Client: The target is a Nitrosomonas surface-adhesin protein E-like domain-containing protein: MRGILLASIIALATNAVMADWSLVDESADGSAIIYSDFDTVQIAGNKIKMWSLGDFRTVKETNGVKFLSSKYQKEYDCKLGQVRMLAFILFSSNMGKGQVVYSDNQPDKWAPVAAGTVGETLWRLACEKNISKD

The starting minibinder is: MLTIRELYERFRQNGPDLSALSPEDREAFREFLEAVAAKGPQEALQEEGILPGEEEPTPEERRALLVLIAMA

Predicted starting complex, target first:
């Protein structure tokens, strides 16, 4: 076991962790690596919901909250070039591990995707994976 | 050159990507986010003229700053 002791639970956990996160970008100062989950996107007409993860090199802290990674779900409008955040979660350890130290599921208002941002990269990838894929 | 208010409004909805900024604007925005972390959102926003008077940040403003720090 590790293998056989690892019945269905560990096998599922192993596949879920490795299979769900694709590296898509790095922040400009190199402090964060950005990943997306392309396997569980939700498609509704011209709109795509996609989970992303930010993984930090050093601990971040604000408002008494310490975290090493974030997961966030954004909804992308592929026709209008707009985006909004639907969910936002902070984790005490890297790669979405450890304790949830903050969470919010209140949807933001729609806003234009800003050129030259990680948000534009994520919008392009979300829409290309589900609109222009052969 | 962008002001801190302009950067805050630009990034609060889309998350920060500092690569499009001049080195000066990038450093200024990082210093602002460090001030938020060090002294709290109310004092930092008041110093930049984003919050009037003695008002406290709304829950939405607190979330936006947390997202900016988490994604910057």
């Amino acid at each position: 076991m590790r293998g056989i002791l690892l019945a269905s639970i560990i096998a599922l956990a192993t596949n879920a962790v490795m299979a769900d996160w694709s590296l898509v970008d790095e922040s400009a100062d190199g402090s964060a690596i950005i990943y997306s989950d392309f396997d569980t996107v939700q498609i509704a007409g011209n709109k795509i919901k996609m989970w992303s993860l930010g993984d930090f090199r050093t601990v971040k802290e604000t408002n008494g909250v310490k975290f090493l990674s974030s997961k966030y779900q954004k909804e992308y409008d592929c026709k209008l070039g707009q985006v909004r955040m639907l969910a936002f979660i902070l984790f005490s350890s890297n790669m979405g591990k450890g304790q949830v130290v903050y969470s919010d599921n209140q949807p933001d208002k729609w806003a234009p995707v800003a050129a030259g941002t990680v948000g534009e990269t994520l919008w392009r990838l979300a829409c290309e994976k589900n609109i222009s894929k052969d | 050159m962008l002001t801190i208010r302009e950067l805050y409004e630009r990034f609060r909805q889309n998350g920060p990507d500092l690569s499009a900024l001049s080195p000066e604007d990038r450093e200024a925005f990082r210093e602002f986010l460090e001030a938020v972390a060090a002294k709290g959102p109310q004092e930092a926003l008041q110093e930049e003229g984003i919050l009037p008077g003695e008002e406290e940040p709304t829950p939405e403003e607190r979330r936006a700053l947390l997202v900016l720090i988490a994604m910057a």

What is the site like?

Consultant: The target's strands offer aromatic and nonpolar side chains, including Y72, M85, F88 and Y102, among charged ones such as K60, K74 and D104. Structures and binding effects here are all predictions, so experiments might show otherwise. The starting binder has no reliable placement.

Client: What would you expect from mutating the binder's S to E at position 19, R to I at 63 and A to V at 72?

Consultant: I expect weaker binding. Neither version docks convincingly, so contacts cannot explain it. The start remains the working design.

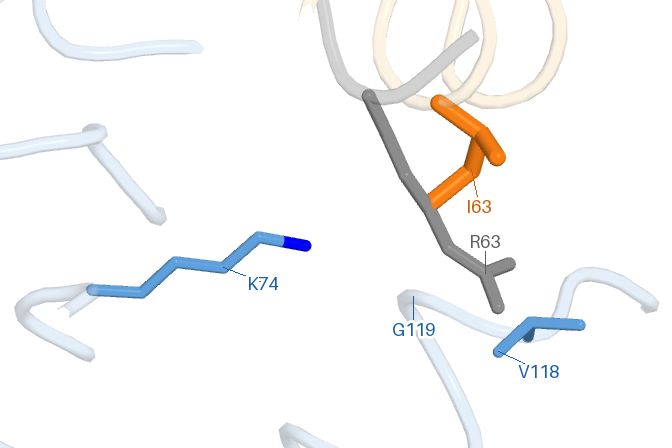
R to I at position 63, old side chain gray and new orange, with target K74, V118 and G119 in blue. Each close-up shows one of several predicted models, with close polar atoms joined by dashes; the description keeps to bonds found in a majority of the models.

Client: Would G to A at position 15, R to E at 30 and A to M at 37 outcompete the working design?

Consultant: Yes, that is the prediction, and all three carry forward. A defined pose appears: binder M37, in helix 2, rests on target K60 and E61, and loop residue A15 grazes target K74. Binder E30 has no lasting contact. No mutation can be credited alone.

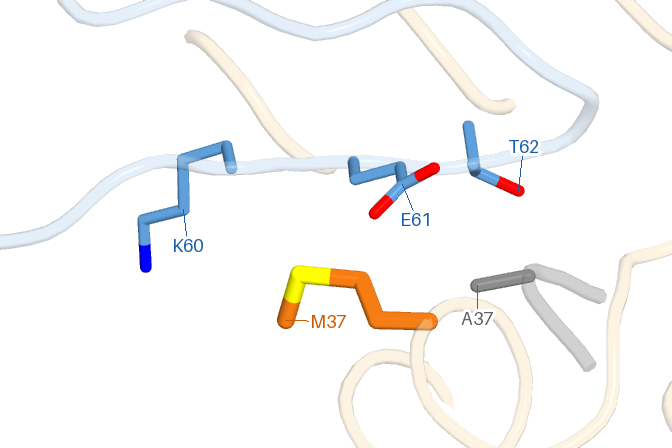
A to M at position 37, with target K60, E61 and T62.

Client: Tell me whether S to P at position 19, P to I at 41 and I to V at 69 affect binding.

Consultant: They seem to: predicted binding weakens greatly. The old residues meet the target's V118 backbone, N63, and K60 and T62, respectively; the variant cannot be placed reliably. Proline's inability to replace serine's hydrogen bond may contribute.

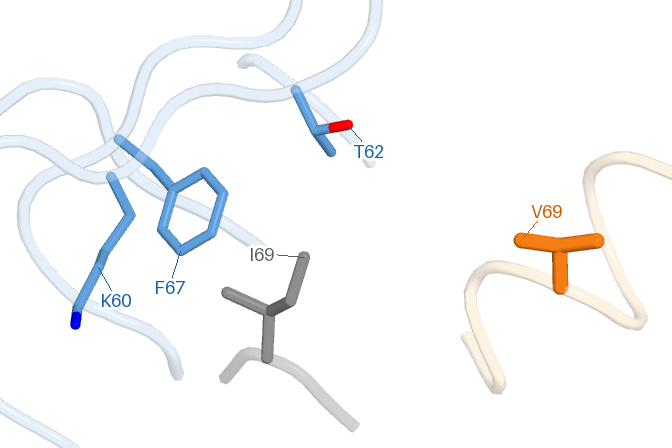
I to V at position 69, with target K60, T62 and F67.

Client: What should V to R at position 36 do?

Consultant: I expect weaker binding. This helix 2 valine only brushes target T62, yet with arginine the pose becomes uncertain. Perhaps a long, charged side chain fits poorly.

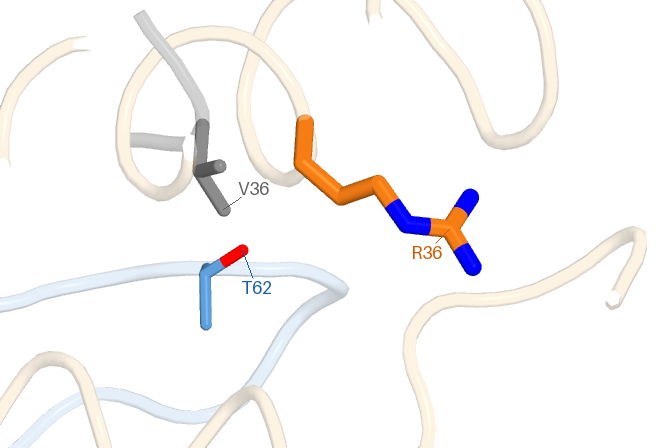
V to R at position 36, with target T62.

Client: Would A to D at position 15 beat the working design?

Consultant: Yes, it is predicted to, and it stays. Where alanine grazed target K74, aspartate forms a salt bridge and also lies against target V83. The charge pairing plausibly outweighs binder D17 losing its hydrogen bond to the target's V118 backbone.

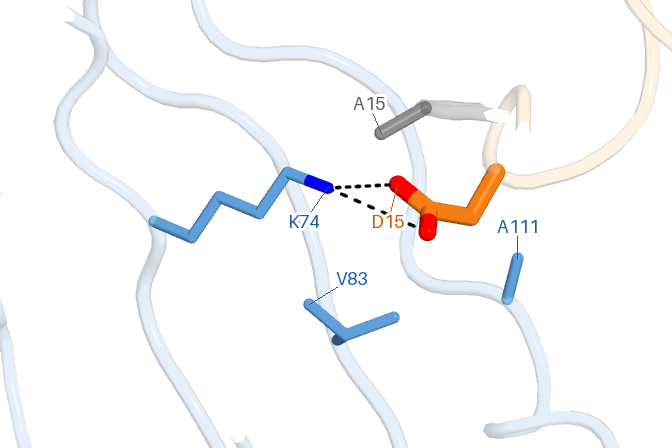
A to D at position 15, with target K74, V83 and A111.

Client: Does binding change with D to E at position 15, P to N at 41 and I to D at 69?

Consultant: It seems to, falling sharply in the prediction. In the working design these positions bridge to target K74 and touch target V83, N63, K60, T62 and F67; now no dependable pose remains. Putting charge where isoleucine packs may be costly, though this step doesn't isolate it.

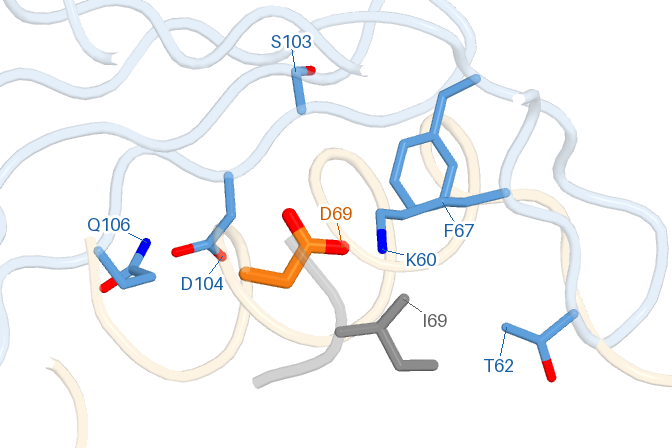
I to D at position 69, with target K60, T62, F67 and D104.

Client: What do you expect from L to I at position 66?

Consultant: Weaker binding is predicted. This helix 4 leucine nestles against target T62, L90 and Y102; isoleucine, branching nearer the backbone, misses L90. Binder A70 gains target F67, but binder M37, P41 and I69 all lose some packing.

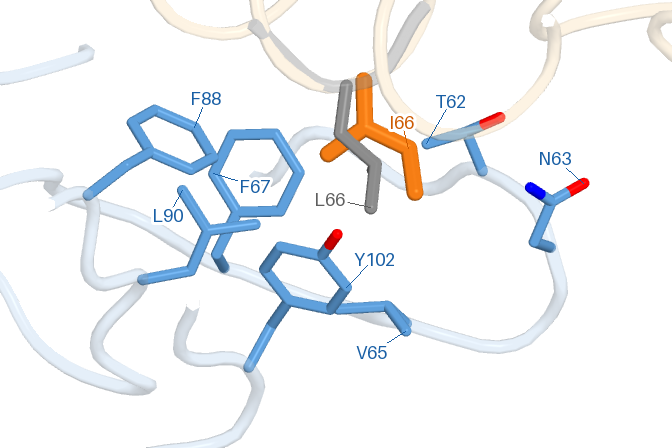
L to I at position 66, with target T62, L90 and Y102.

Client: Would R to H at position 62 outcompete the working design?

Consultant: No, it is expected to lose. Arginine, in helix 4, skims target N63; histidine also skims target T62 and V65, and binder L66 gains packing against that valine. These contacts don't explain the decline.

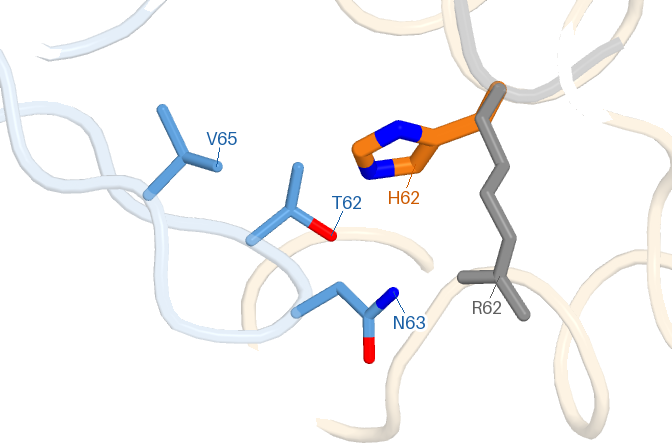
R to H at position 62, with target T62, N63 and V65.

Client: Tell me whether V to L at position 36, M to S at 37 and L to I at 66 matter.

Consultant: Apparently so: modelled binding weakens. Position 36 loses its backbone hydrogen bond to target T62, and serine, probably too short, lacks methionine's packing against target K60 and E61. The binder shifts, with its I66 hydrogen-bonding through the backbone to target T62 and touching target N63 and Y102, while its D17 leaves target T117.

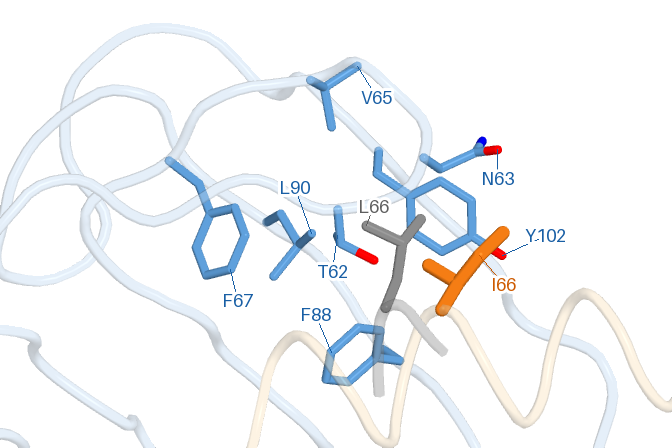
L to I at position 66, with target T62, N63 and Y102.

Client: What would S to E at position 19, M to D at 37 and M to Y at 71 do?

Consultant: I expect much weaker binding. The old residues engage the target's V118 backbone, K60 and E61, and Y72, respectively; the variant has no trustworthy pose. Losing two flexible, nonpolar methionines may matter, but the effects cannot be separated.

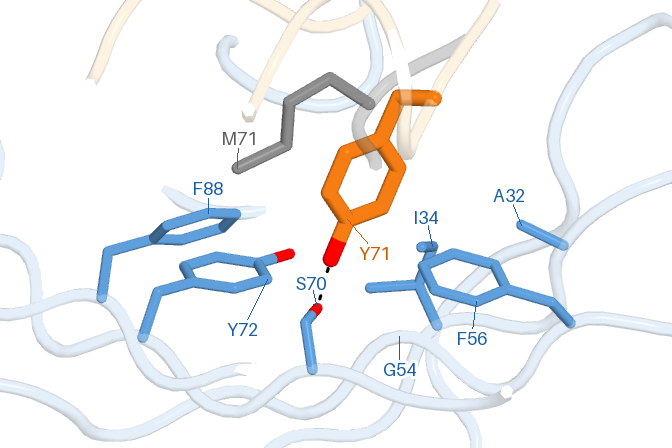
M to Y at position 71, with target F56, Y72 and F88.

Client: Would D to R at position 17, S to A at 19 and L to F at 66 win out?

Consultant: No, predicted binding is far weaker, and the placement is unresolved. Binder D17 and S19 hydrogen-bond to the target's T117 to G119 stretch; arginine reverses a charge and alanine removes a hydroxyl. Phenylalanine might also crowd leucine's place beside target L90.

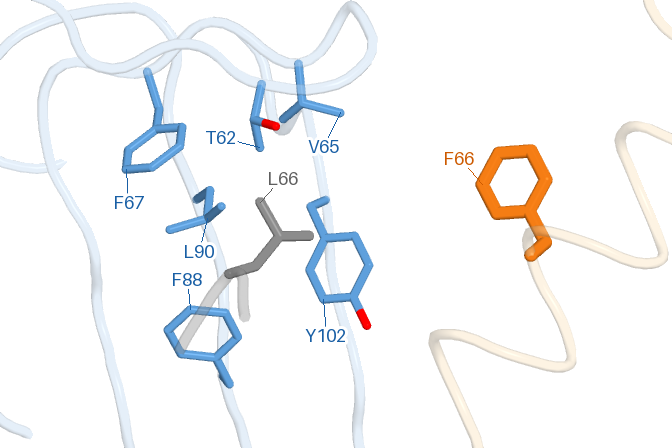
L to F at position 66, with target T62, L90 and Y102.

Client: Does D to Q at position 17 alone affect binding?

Consultant: It seems to: computed binding drops steeply. Aspartate hydrogen-bonds to target T117 and the G119 backbone, whereas glutamine holds nothing steadily. Binder S19 also loses its bond to target V118, although binder M71 gains target M85. The short carboxylate apparently anchors the loop in this pose.

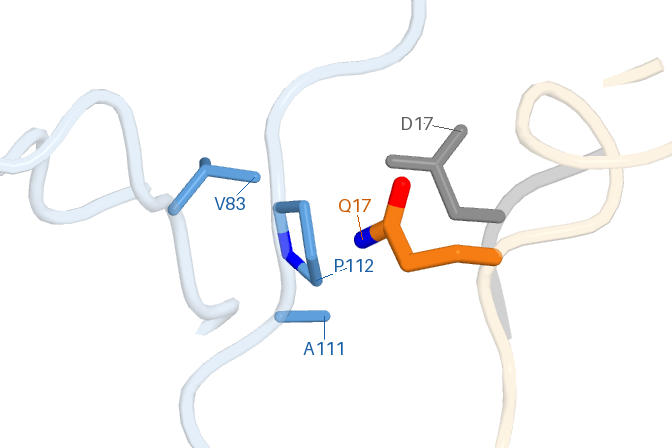
D to Q at position 17, with target V83, A111 and P112.

Client: What do you expect from D to Q at position 17, M to Q at 37 and L to I at 66?

Consultant: I expect weaker binding than the working design. In a shifted pose, binder Q17 leans on target V118 without aspartate's hydrogen bonds, and binder Q37 merely brushes target E61 and T62. Position 66 trades target L90 for N63. New bonds to target K109 and Y72 seem insufficient compensation.

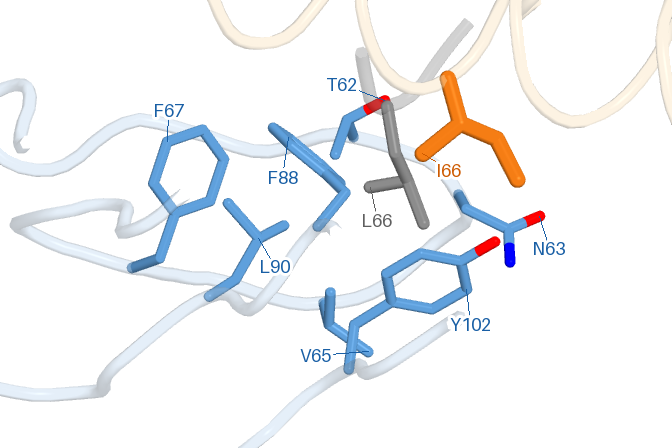
L to I at position 66, with target N63, L90 and Y102.

Client: Would L to F at position 66, I to V at 69 and M to Q at 71 outcompete the working design?

Consultant: No, it is predicted to lose by a wide margin. The old helix 4 residues cover target K60, T62, F67, Y72, L90 and Y102, and the variant finds no clear pose. Changing size and polarity together may spoil the helix's nonpolar face.

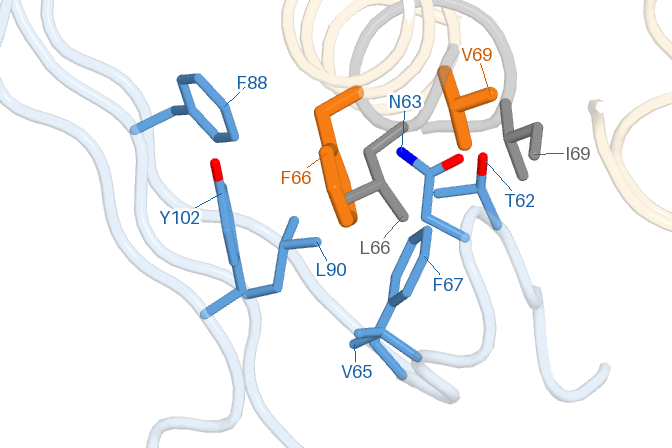
L to F at position 66 and I to V at 69, with target T62, F67 and Y102.

Client: Tell me whether D to A at position 15, S to E at 19 and L to I at 66 affect binding.

Consultant: They seem to: predicted binding improves, and all three carry forward. The pose shifts, and binder A15 touches target D108, leaving target K74 to pair with binder E19 and D17, which gives up its earlier bonds. Where serine bonded to target V118, glutamate hydrogen-bonds to target Y72 and, through its backbone, to target T117 and G119. Binder R26 gains a salt bridge to target D25, and binder Q13 a backbone hydrogen bond to target K109. Binder I66 meets target N63, F88 and Y102. Since isoleucine alone loses, its fit probably depends on its companions.

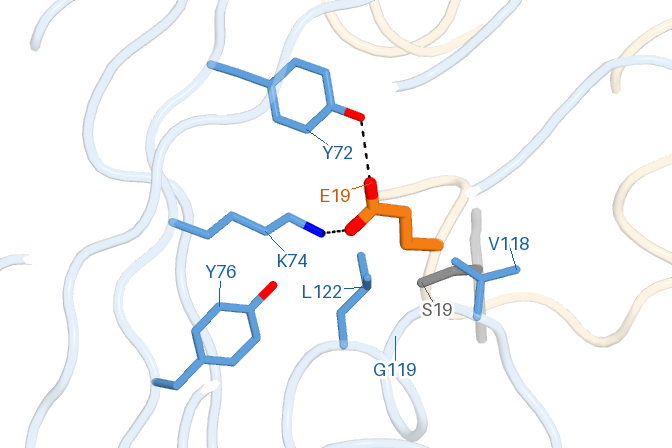
S to E at position 19, with target Y72, K74 and G119.

Client: What should I to M at position 69 do?

Consultant: I expect far weaker binding. Isoleucine rests on target K60 and T62, methionine on T62 and F67. The binder moves and its Q13 loses target K109, suggesting that isoleucine's size and shape help hold the pose.

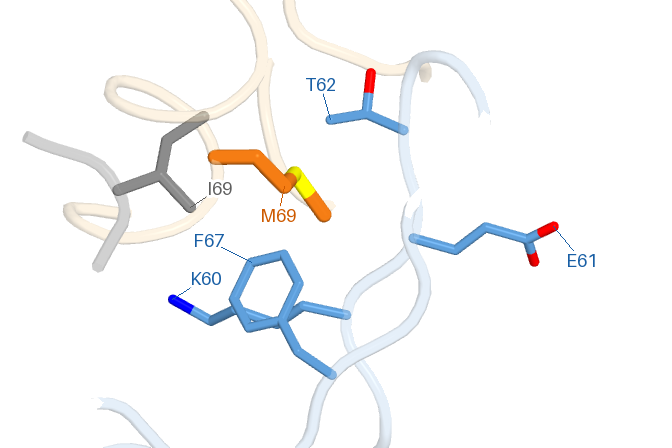
I to M at position 69, with target K60, T62 and F67.

Client: Would E to M at position 19, I to R at 66 and M to L at 71 beat the working design?

Consultant: No, it is predicted to lose heavily, with no credible pose. Methionine cannot reproduce glutamate's salt bridge to target K74, arginine brings charge where isoleucine meets target F88 and Y102, and leucine may fit target Y72 and M85 less well.

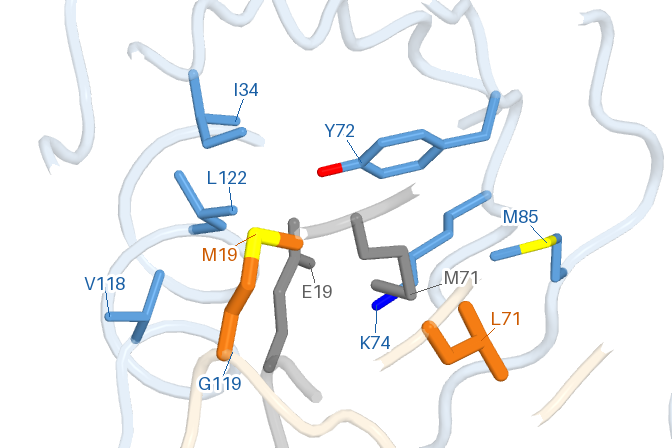
E to M at position 19 and M to L at 71, with target Y72, K74 and M85.

Client: Which design is best overall?

Consultant: The one carrying A15, E19, E30, M37 and I66, with a confidently modelled interface and far better predicted binding than the start: MLTIRELYERFRQNAPDLEALSPEDREAFEEFLEAVMAKGPQEALQEEGILPGEEEPTPEERRALIVLIAMA

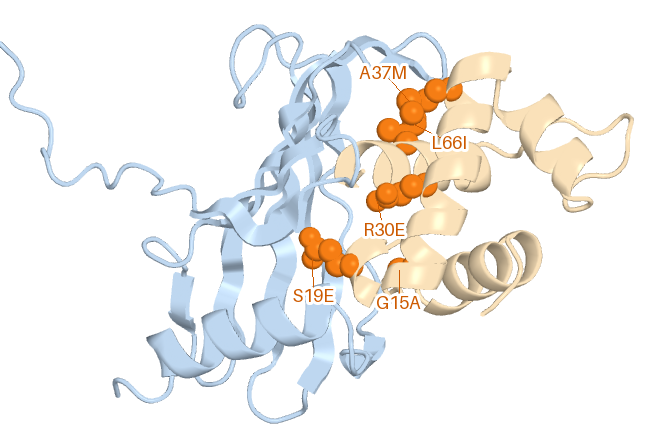
The final complex, target pale blue and binder pale orange, with side chains that differ from the start as orange spheres.

Client: What does this target want from a binder?

Consultant: The predictions favor an acidic binder loop, with D17 and E19 pairing with target K74, and a nonpolar helix 4 face: I66, V67 and M71 against the target's Y72, M85, F88 and Y102 patch. Binder I69 and M37 pack against target K60. Binder arginines supply complementary charge, R26 for target D25 and R63 for target D104 and D108.

They disfavor methionine at binder position 69 and, in earlier designs, glutamine at 17, arginine at 36 and histidine at 62. Charged or polar replacements at 37, 66, 69 and 71 also look unpromising, though that evidence comes only from combined mutations.